User: The target is a formylmethanofuran dehydrogenase subunit E domain-containing protein from a Coatesbacteria bacterium, and the binder is a nanobody.

Target sequence: MKWQRIPVDDIQVVYKRAVGFHGHSGPYLALGVVVGLYGLKKIGSTGYSGIEVVVRCRGNTPDTCFIDGLQVATGCTMGKRNLTWREGDGLSAEFRSGDKHIKFRVIDEYEEMAKNCPDYESGLEIVEEILNTSPEEIVEVIN

Starting nanobody: QVQLQESGGGLVQPGGSLRLSCAASGTDLSKHYTGWYRQAPGKERELVASILSRGKPLYAESVEGRFTISRDNVKNTLYLQMNSLKPEDTAMYYCRDFRTKSWGQGTQVTVSS

Folding the sequences together gives this model.
Amino acid sequence: MKWQRIPVDDIQVVYKRAVGFHGHSGPYLALGVVVGLYGLKKIGSTGYSGIEVVVRCRGNTPDTCFIDGLQVATGCTMGKRNLTWREGDGLSAEFRSGDKHIKFRVIDEYEEMAKNCPDYESGLEIVEEILNTSPEEIVEVIN
Amino acid sequence: QVQLQESGGGLVQPGGSLRLSCAASGTDLSKHYTGWYRQAPGKERELVASILSRGKPLYAESVEGRFTISRDNVKNTLYLQMNSLKPEDTAMYYCRDFRTKSWGQGTQVTVSS
């Protein structure tokens, strides 16, 4: 299978493609991209196939925008049936590839940063904060 | 070793003002996501104000328009100016550096007539 992959060496490029898919920029979309790219790196996958993602977040916007960020970053989608959403508090994702398995959650401080976003202009500043922060500072492994 | 030391709490009447300070050592707050939390008796800590690495302030809805967060990069100190204080603002206030995941020891704010 040949995949038309998004170049993943620049998170800003990946995020621009996520906005193009989603139609809107926002902090939850940015968090989804960060978790998706970091998850692929940590599990040793190039995405698209041979990997499954389970995303957990609350079932309302803006939280569900996290799902779209994960889909664009990983190439795992509801349509390919290698990404599944489940209801839950917080923002987390579980990655499986072969016998490898890793879970992440967004730490409370970054979820709260997204939640306290008061308007679209502030959302753009929050997005830049998220995209320019090391993913190790945004997420924690929960196995 | 990172240390965060809060000060400036006290007893104040409703409508009054207080300015909290958080002096940091062992870390440079100038490029850190930092903030103020509060915890009232029997409640969980809640974030009331934060300042992004690039200086953008963010506020909880309950304090917006009344509280102002700021950072003095020369003094390596985070501030919370609290105006129009209400009894509901009574809590222990903590500063936090999210980069180092550090907490201060807290300073008590009590608003009562």

Where is the site?

Reply: It is a mostly helical surface between target residues D108 and E137, where many acidic side chains accompany the hydrophobic M113 and I126. Numbering runs sequentially along each chain, not by an antibody scheme, and every swap is in the nanobody. All structures here, and every gain, loss or tie, are computed rather than measured.

User: With the starting design as the incumbent, what does Y59L/R99S do?

Reply: It underperforms in silico. In CDR2, Y59 only grazes target N116, and leucine makes no lasting contact. In CDR3, R99 gives up its salt bridge with target E137 for a serine hydrogen bond, while binder K56 loses its bridge to E125. Weaker charge pairing may be the cost, though neither swap is tested alone.

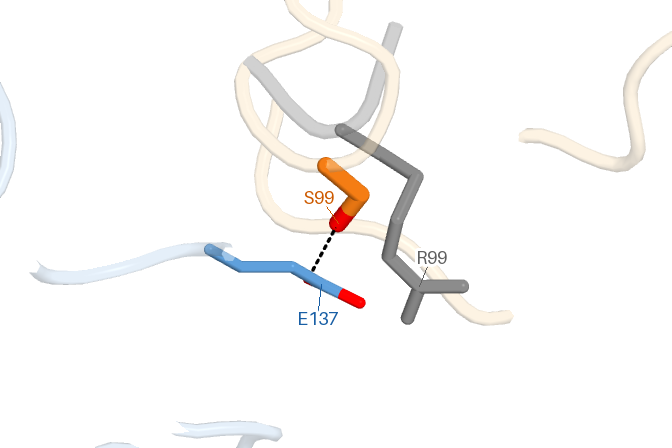
R99S beside target E137, with the old side chain gray, the new one orange and target residues blue. Only one of the repeated predictions is pictured each time, with dashes for its possible hydrogen bonds; a bond that most other predictions lack is treated as absent in the text.

User: What about L52F, in CDR2?

Reply: The model finds it about as likely to bind as the incumbent, which stays. Phenylalanine covers the same target residues as leucine: M113, I126 and E129. The pose shifts, with binder Y37 gaining a hydrogen bond to N116 and S53 losing its backbone bond to E129, so the larger ring seems to be accommodated without net benefit.

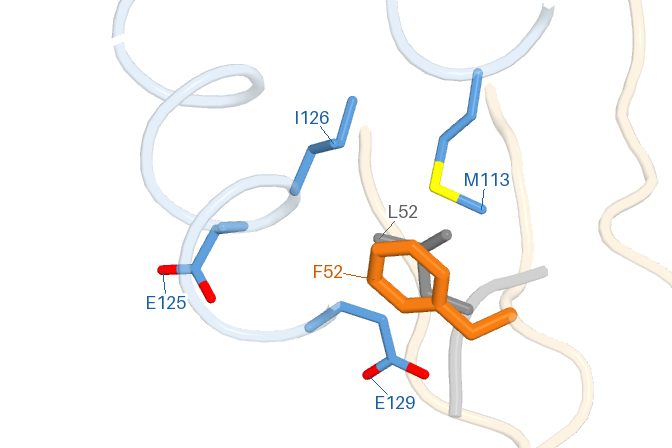
L52F with target M113, E125, I126 and E129.

User: And K56T, in the same loop?

Reply: Predicted binding is essentially unchanged, so the swap is not kept. The lysine hydrogen-bonds to target S122 and forms a salt bridge with E125, whereas threonine simply rests against E125, which binder L52 now touches too. That salt bridge appears dispensable here.

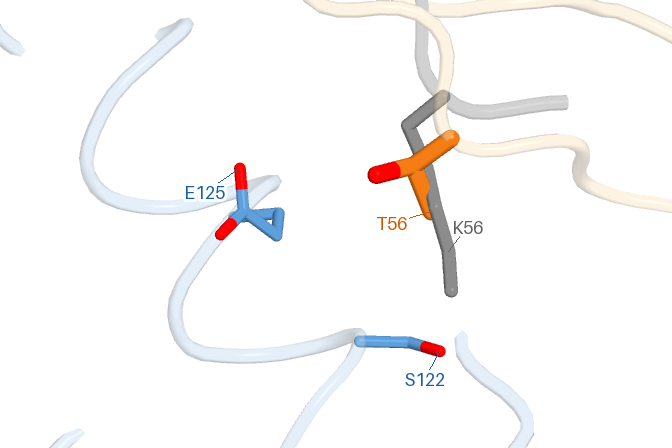
K56T with target S122 and E125.

User: How does L58G, also in CDR2, fare?

Reply: It outperforms in silico and becomes the incumbent. Glycine gives up leucine's hydrophobic contacts with target M113 and I126, but the nanobody settles differently. Binder Y33 gains a hydrogen bond to N116 and now bonds to E109 through its own backbone, while framework L47 also meets N116. The gain plausibly comes from this repositioning.

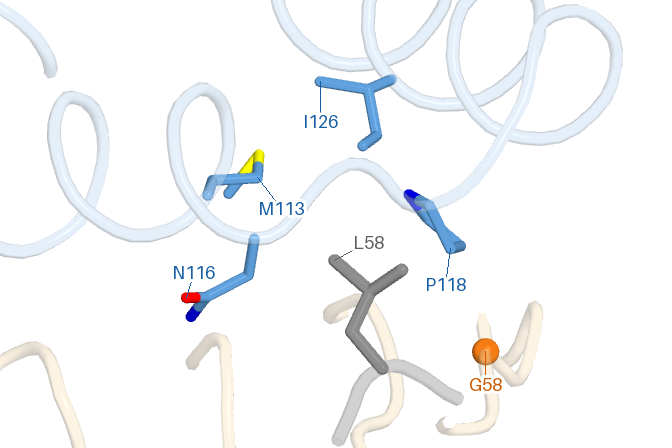
L58G with target M113, N116, P118 and I126.

User: What happens with Y33M/S53D/Y59N?

Reply: This variant is far less likely to bind, by the model, which cannot place it reliably. In the incumbent, CDR1's Y33 lies against target E109, E112 and M113 and bonds to N116, S53 hydrogen-bonds to E129, and Y59 just brushes P118. Losing the tyrosine ring and putting an acid beside E129 are both plausible causes, but their effects cannot be separated.

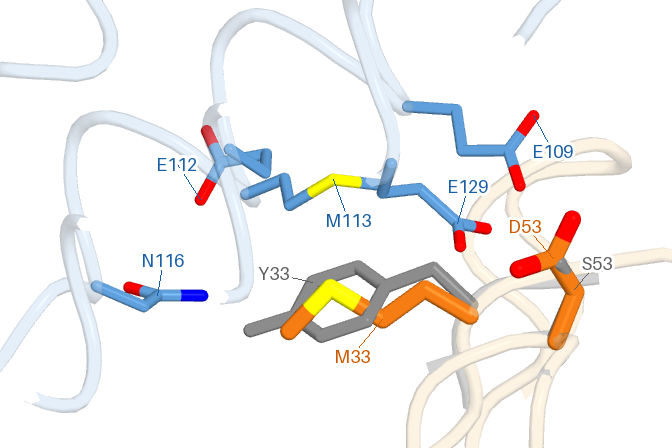
Y33M and S53D, overlaid on the incumbent's pose, with target E109, E112, M113, N116 and E129.

User: What does R54F do in CDR2?

Reply: It is predicted to weaken binding. The arginine forms salt bridges with target E125 and E129, and phenylalanine touches both without offering a charge. Binder K101 also ends up near the like-charged target R105. The acidic patch seems to suit a cation better than an aromatic ring.

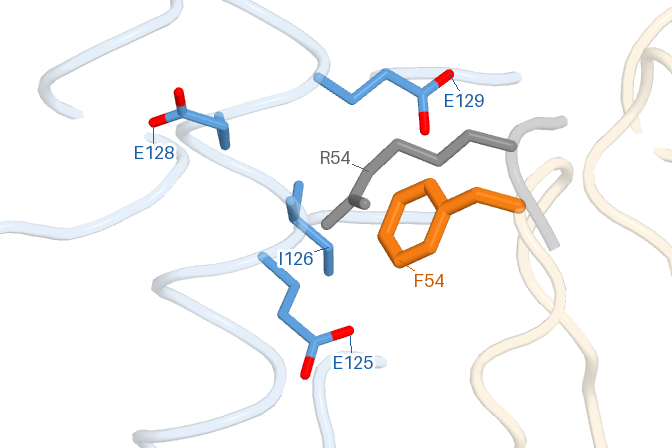
R54F with target E125, I126, E128 and E129.

User: How about L52E/F98W?

Reply: It underperforms badly in silico, and no dependable pose emerges. The incumbent's L52 sits against target M113, I126, E125 and E129, so glutamate would bring negative charge to a partly hydrophobic spot flanked by acids. In CDR3, F98 lies along E109 and E112, where tryptophan might be too bulky. Either swap could be responsible.

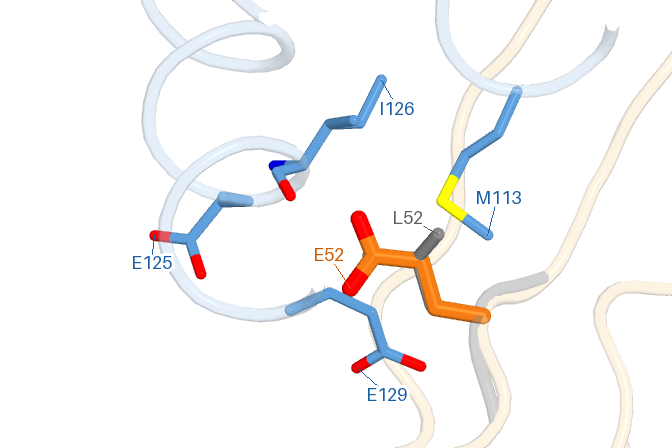
L52E, overlaid on the incumbent's pose, with target M113, E125, I126 and E129.

User: And S53P/K101Q?

Reply: The pair is predicted to strengthen binding, and it joins L58G in the incumbent. Proline trades serine's hydrogen bonds to target E129 for close contact with M113 and E129, while the backbone of binder R54 picks up a bond to E129. In CDR3, glutamine replaces lysine's salt bridge to D108 with a hydrogen bond to E112, and R99 lets go of E137. Proline may also steady the loop, but the credit belongs to the pair.

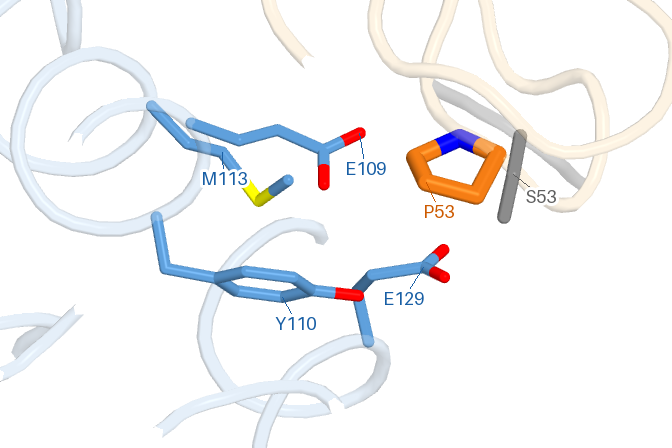
S53P with target E109, Y110, M113 and E129.

User: What comes of L52F/K56R/R99T?

Reply: By the model, binding becomes much less likely, with no trustworthy pose. Threonine cannot keep the salt bridge that R99 now makes with target E109, and the other swaps enlarge side chains that both touch E125. L52F alone was neutral in the starting design, so the cause may be the other swaps, the combination or the changed surroundings.

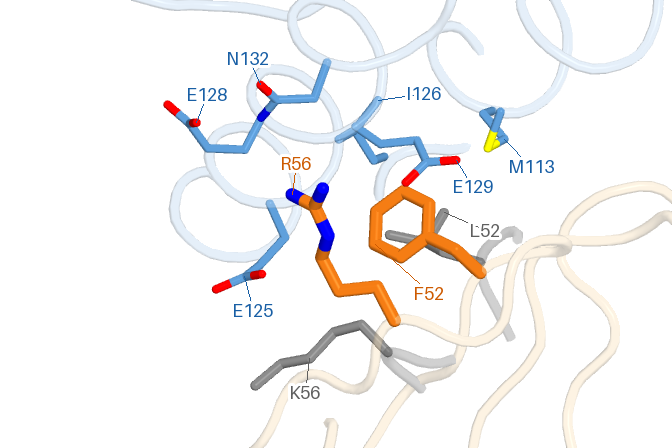
L52F and K56R with target M113, E125, I126, E128, E129 and N132.

User: What about F98G/Q101K, both in CDR3?

Reply: The variant underperforms by a wide margin in silico. Glycine only skims target E109, where the ring covered E109 and E112, and lysine regains the D108 salt bridge but loses the bond to E112. Binder Y33, L52 and P53 also lose contacts with N116, I126 and M113, respectively. Since earlier incumbents carried K101, the missing ring is the likelier cause, though it is not isolated.

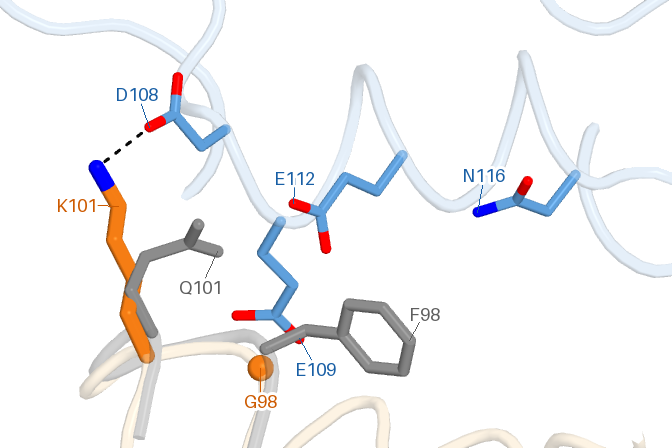
Q101K and F98G with target D108, E109, E112 and N116.

User: How does R54D fare?

Reply: It is predicted to weaken binding sharply, and the model finds no convincing placement. The incumbent's arginine forms a salt bridge with target E129 and hydrogen-bonds to the backbone of E128. Aspartate would face these acids with their own charge. Repulsion would explain why this reversal costs more than uncharged phenylalanine did in an earlier design.

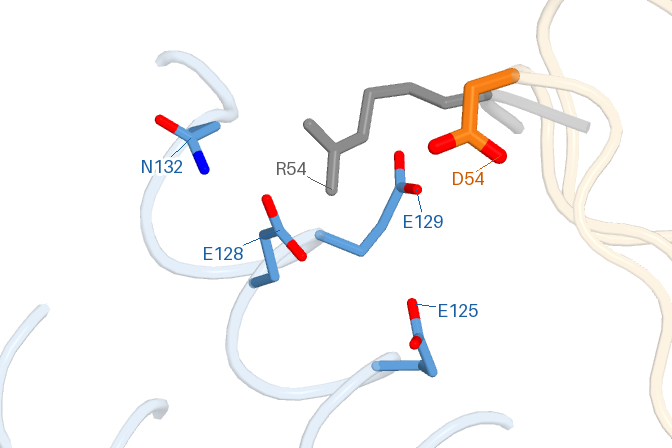
R54D, overlaid on the incumbent's pose, with target E125, E128, E129 and N132.

User: And L52Y/Q101K?

Reply: This pair is much less likely to bind, by the model, and its pose is unresolved. Tyrosine would bring bulk and a hydroxyl to leucine's place against target M113 and I126, while lysine removes the glutamine that bonds to E112. Q101K appears in the F98G variant too, so it could contribute to both losses.

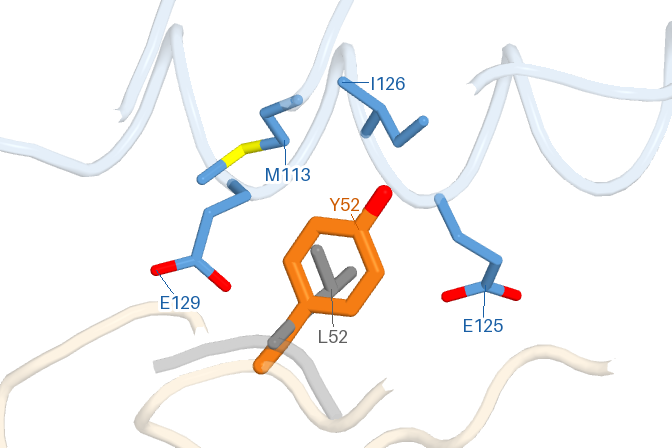
L52Y, overlaid on the incumbent's pose, with target M113, E125, I126 and E129.

User: What does D28T do in CDR1?

Reply: It performs about the same in silico, and the incumbent stands. Neither side chain holds a contact with the target, which probably explains the tie. Elsewhere, binder R99 reaches target I107 and E137, and P53 slips off M113.

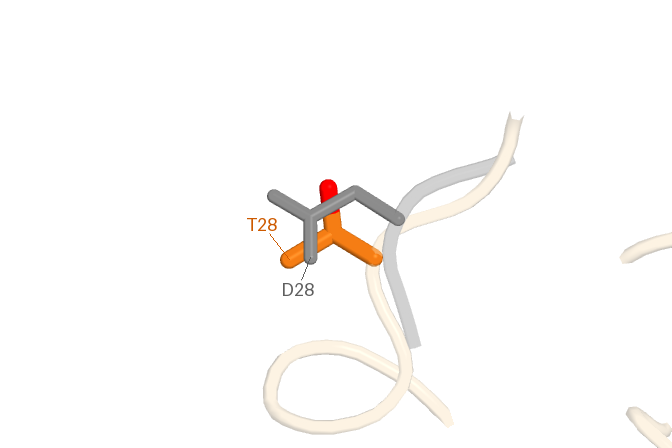
D28T, with no target residue near enough to draw.

User: What about H32L/L52P?

Reply: A large loss of binding is predicted, with no reliable pose. CDR1's H32 makes only glancing contact with target E109, whereas L52 spans M113, E125, I126 and E129. Proline would shorten that reach and constrain the backbone next to binder P53, making it the more natural suspect, although H32L is not cleared.

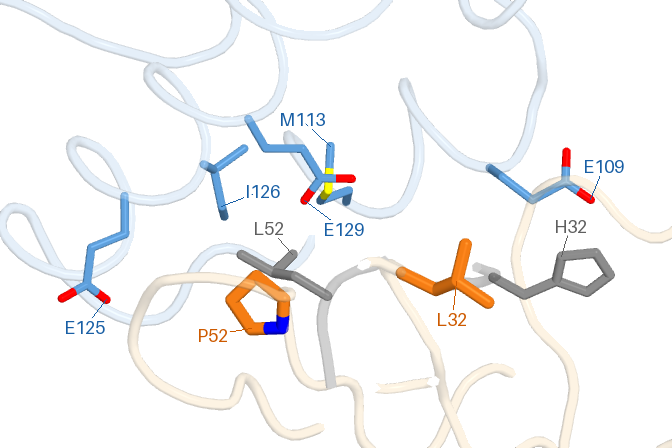
L52P and H32L with target E109, M113, E125, I126 and E129.

User: How does L52M/R96Y/F98R do?

Reply: It underperforms heavily in silico, leaving the placement uncertain. Methionine is a mild change at the contact with target M113 and I126, but the CDR3 swaps remove both R96's salt bridge to E112 and F98's ring against E109 and E112. Blame cannot be assigned, but the new arginine does not rescue the variant, even on an acidic surface.

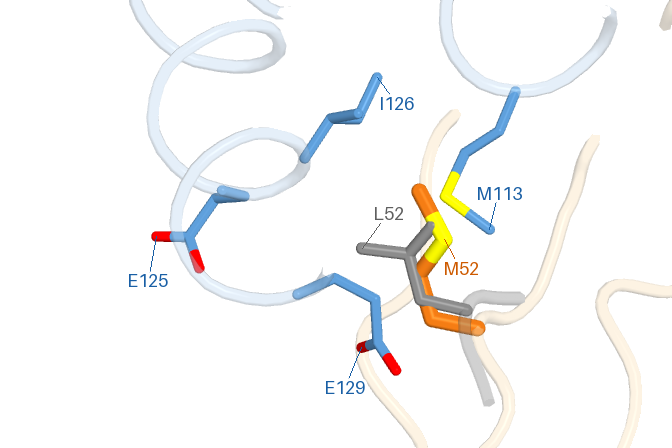
L52M, overlaid on the incumbent's pose, with target M113, E125, I126 and E129.

User: And Y33S/R99L?

Reply: The model rates it far less likely to bind and settles on no credible pose. Serine lacks the ring that Y33 lays against target E109 and M113, and is probably too short to bond to N116. Leucine cannot replace R99's salt bridge with E109. Both swaps strip contacts around the same glutamate, and either may matter.

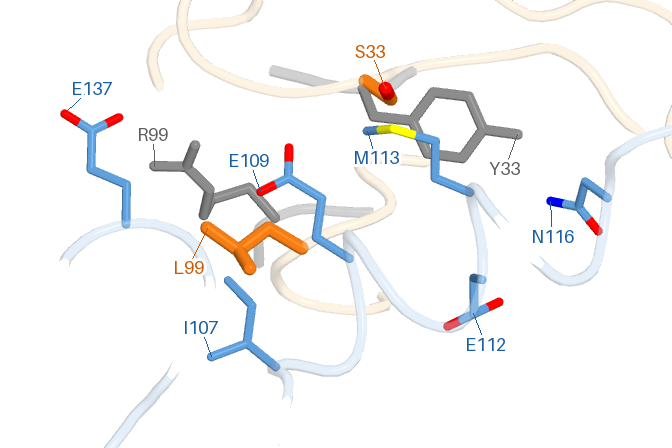
Y33S and R99L, overlaid on the incumbent's pose, with target I107, E109, E112, M113, N116 and E137.

User: What happens with L29F/T34V/G58L?

Reply: It outperforms in silico and takes over as the incumbent. CDR1 positions 29 and 34 have no lasting target contact before or after, so any effect is presumably indirect. The restored L58 lies against target S122, E125 and I126, whereas it originally met M113 and I126. Leucine may suit the present pose better than the starting one, but the three swaps are not separated.

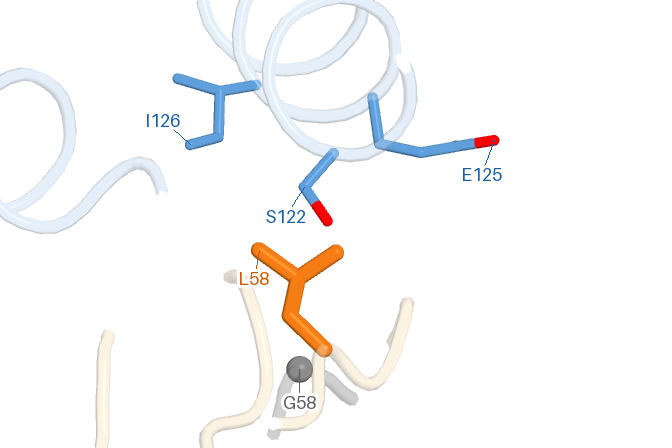
G58L with target S122, E125 and I126.

User: Which design is best overall, and what does this target want?

Reply: That latest incumbent is best. It differs from the start by L29F/T34V/S53P/K101Q and far outperforms it in silico, with a confidently modelled interface.

Final nanobody: QVQLQESGGGLVQPGGSLRLSCAASGTDFSKHYVGWYRQAPGKERELVASILPRGKPLYAESVEGRFTISRDNVKNTLYLQMNSLKPEDTAMYYCRDFRTQSWGQGTQVTVSS

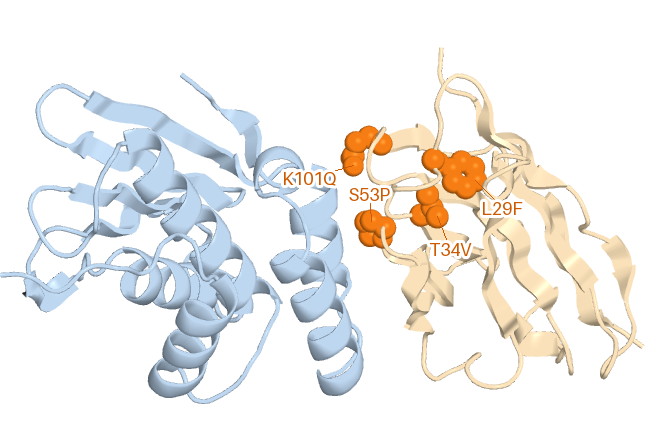
The final complex, with the target pale blue, the binder pale orange and side chains that differ from the start as orange spheres.

The predictions favor hydrophobic cover for target M113 and I126, with charged and polar partners for the surrounding acids. In CDR2, that means leucine at 52, proline at 53 (favored together with Q101) and arginine at 54, beside target E129. Position 56 tolerated threonine early on, and whether 58 is better as glycine or leucine seems to depend on the rest of the design.

Around target E109 and E112, the favored design keeps the rings of Y33 and F98, salt bridges from R96 and R99, and a hydrogen bond from Q101, with Y33 also bonding to N116. Evidence for these positions comes from combined swaps, so their individual weights are uncertain.

The predictions most clearly disfavor losing the arginine at 54, especially to an acid. More tentatively, they argue against acids at 52 or 53, removing the rings at 33 or 98, and giving up the CDR3 arginines.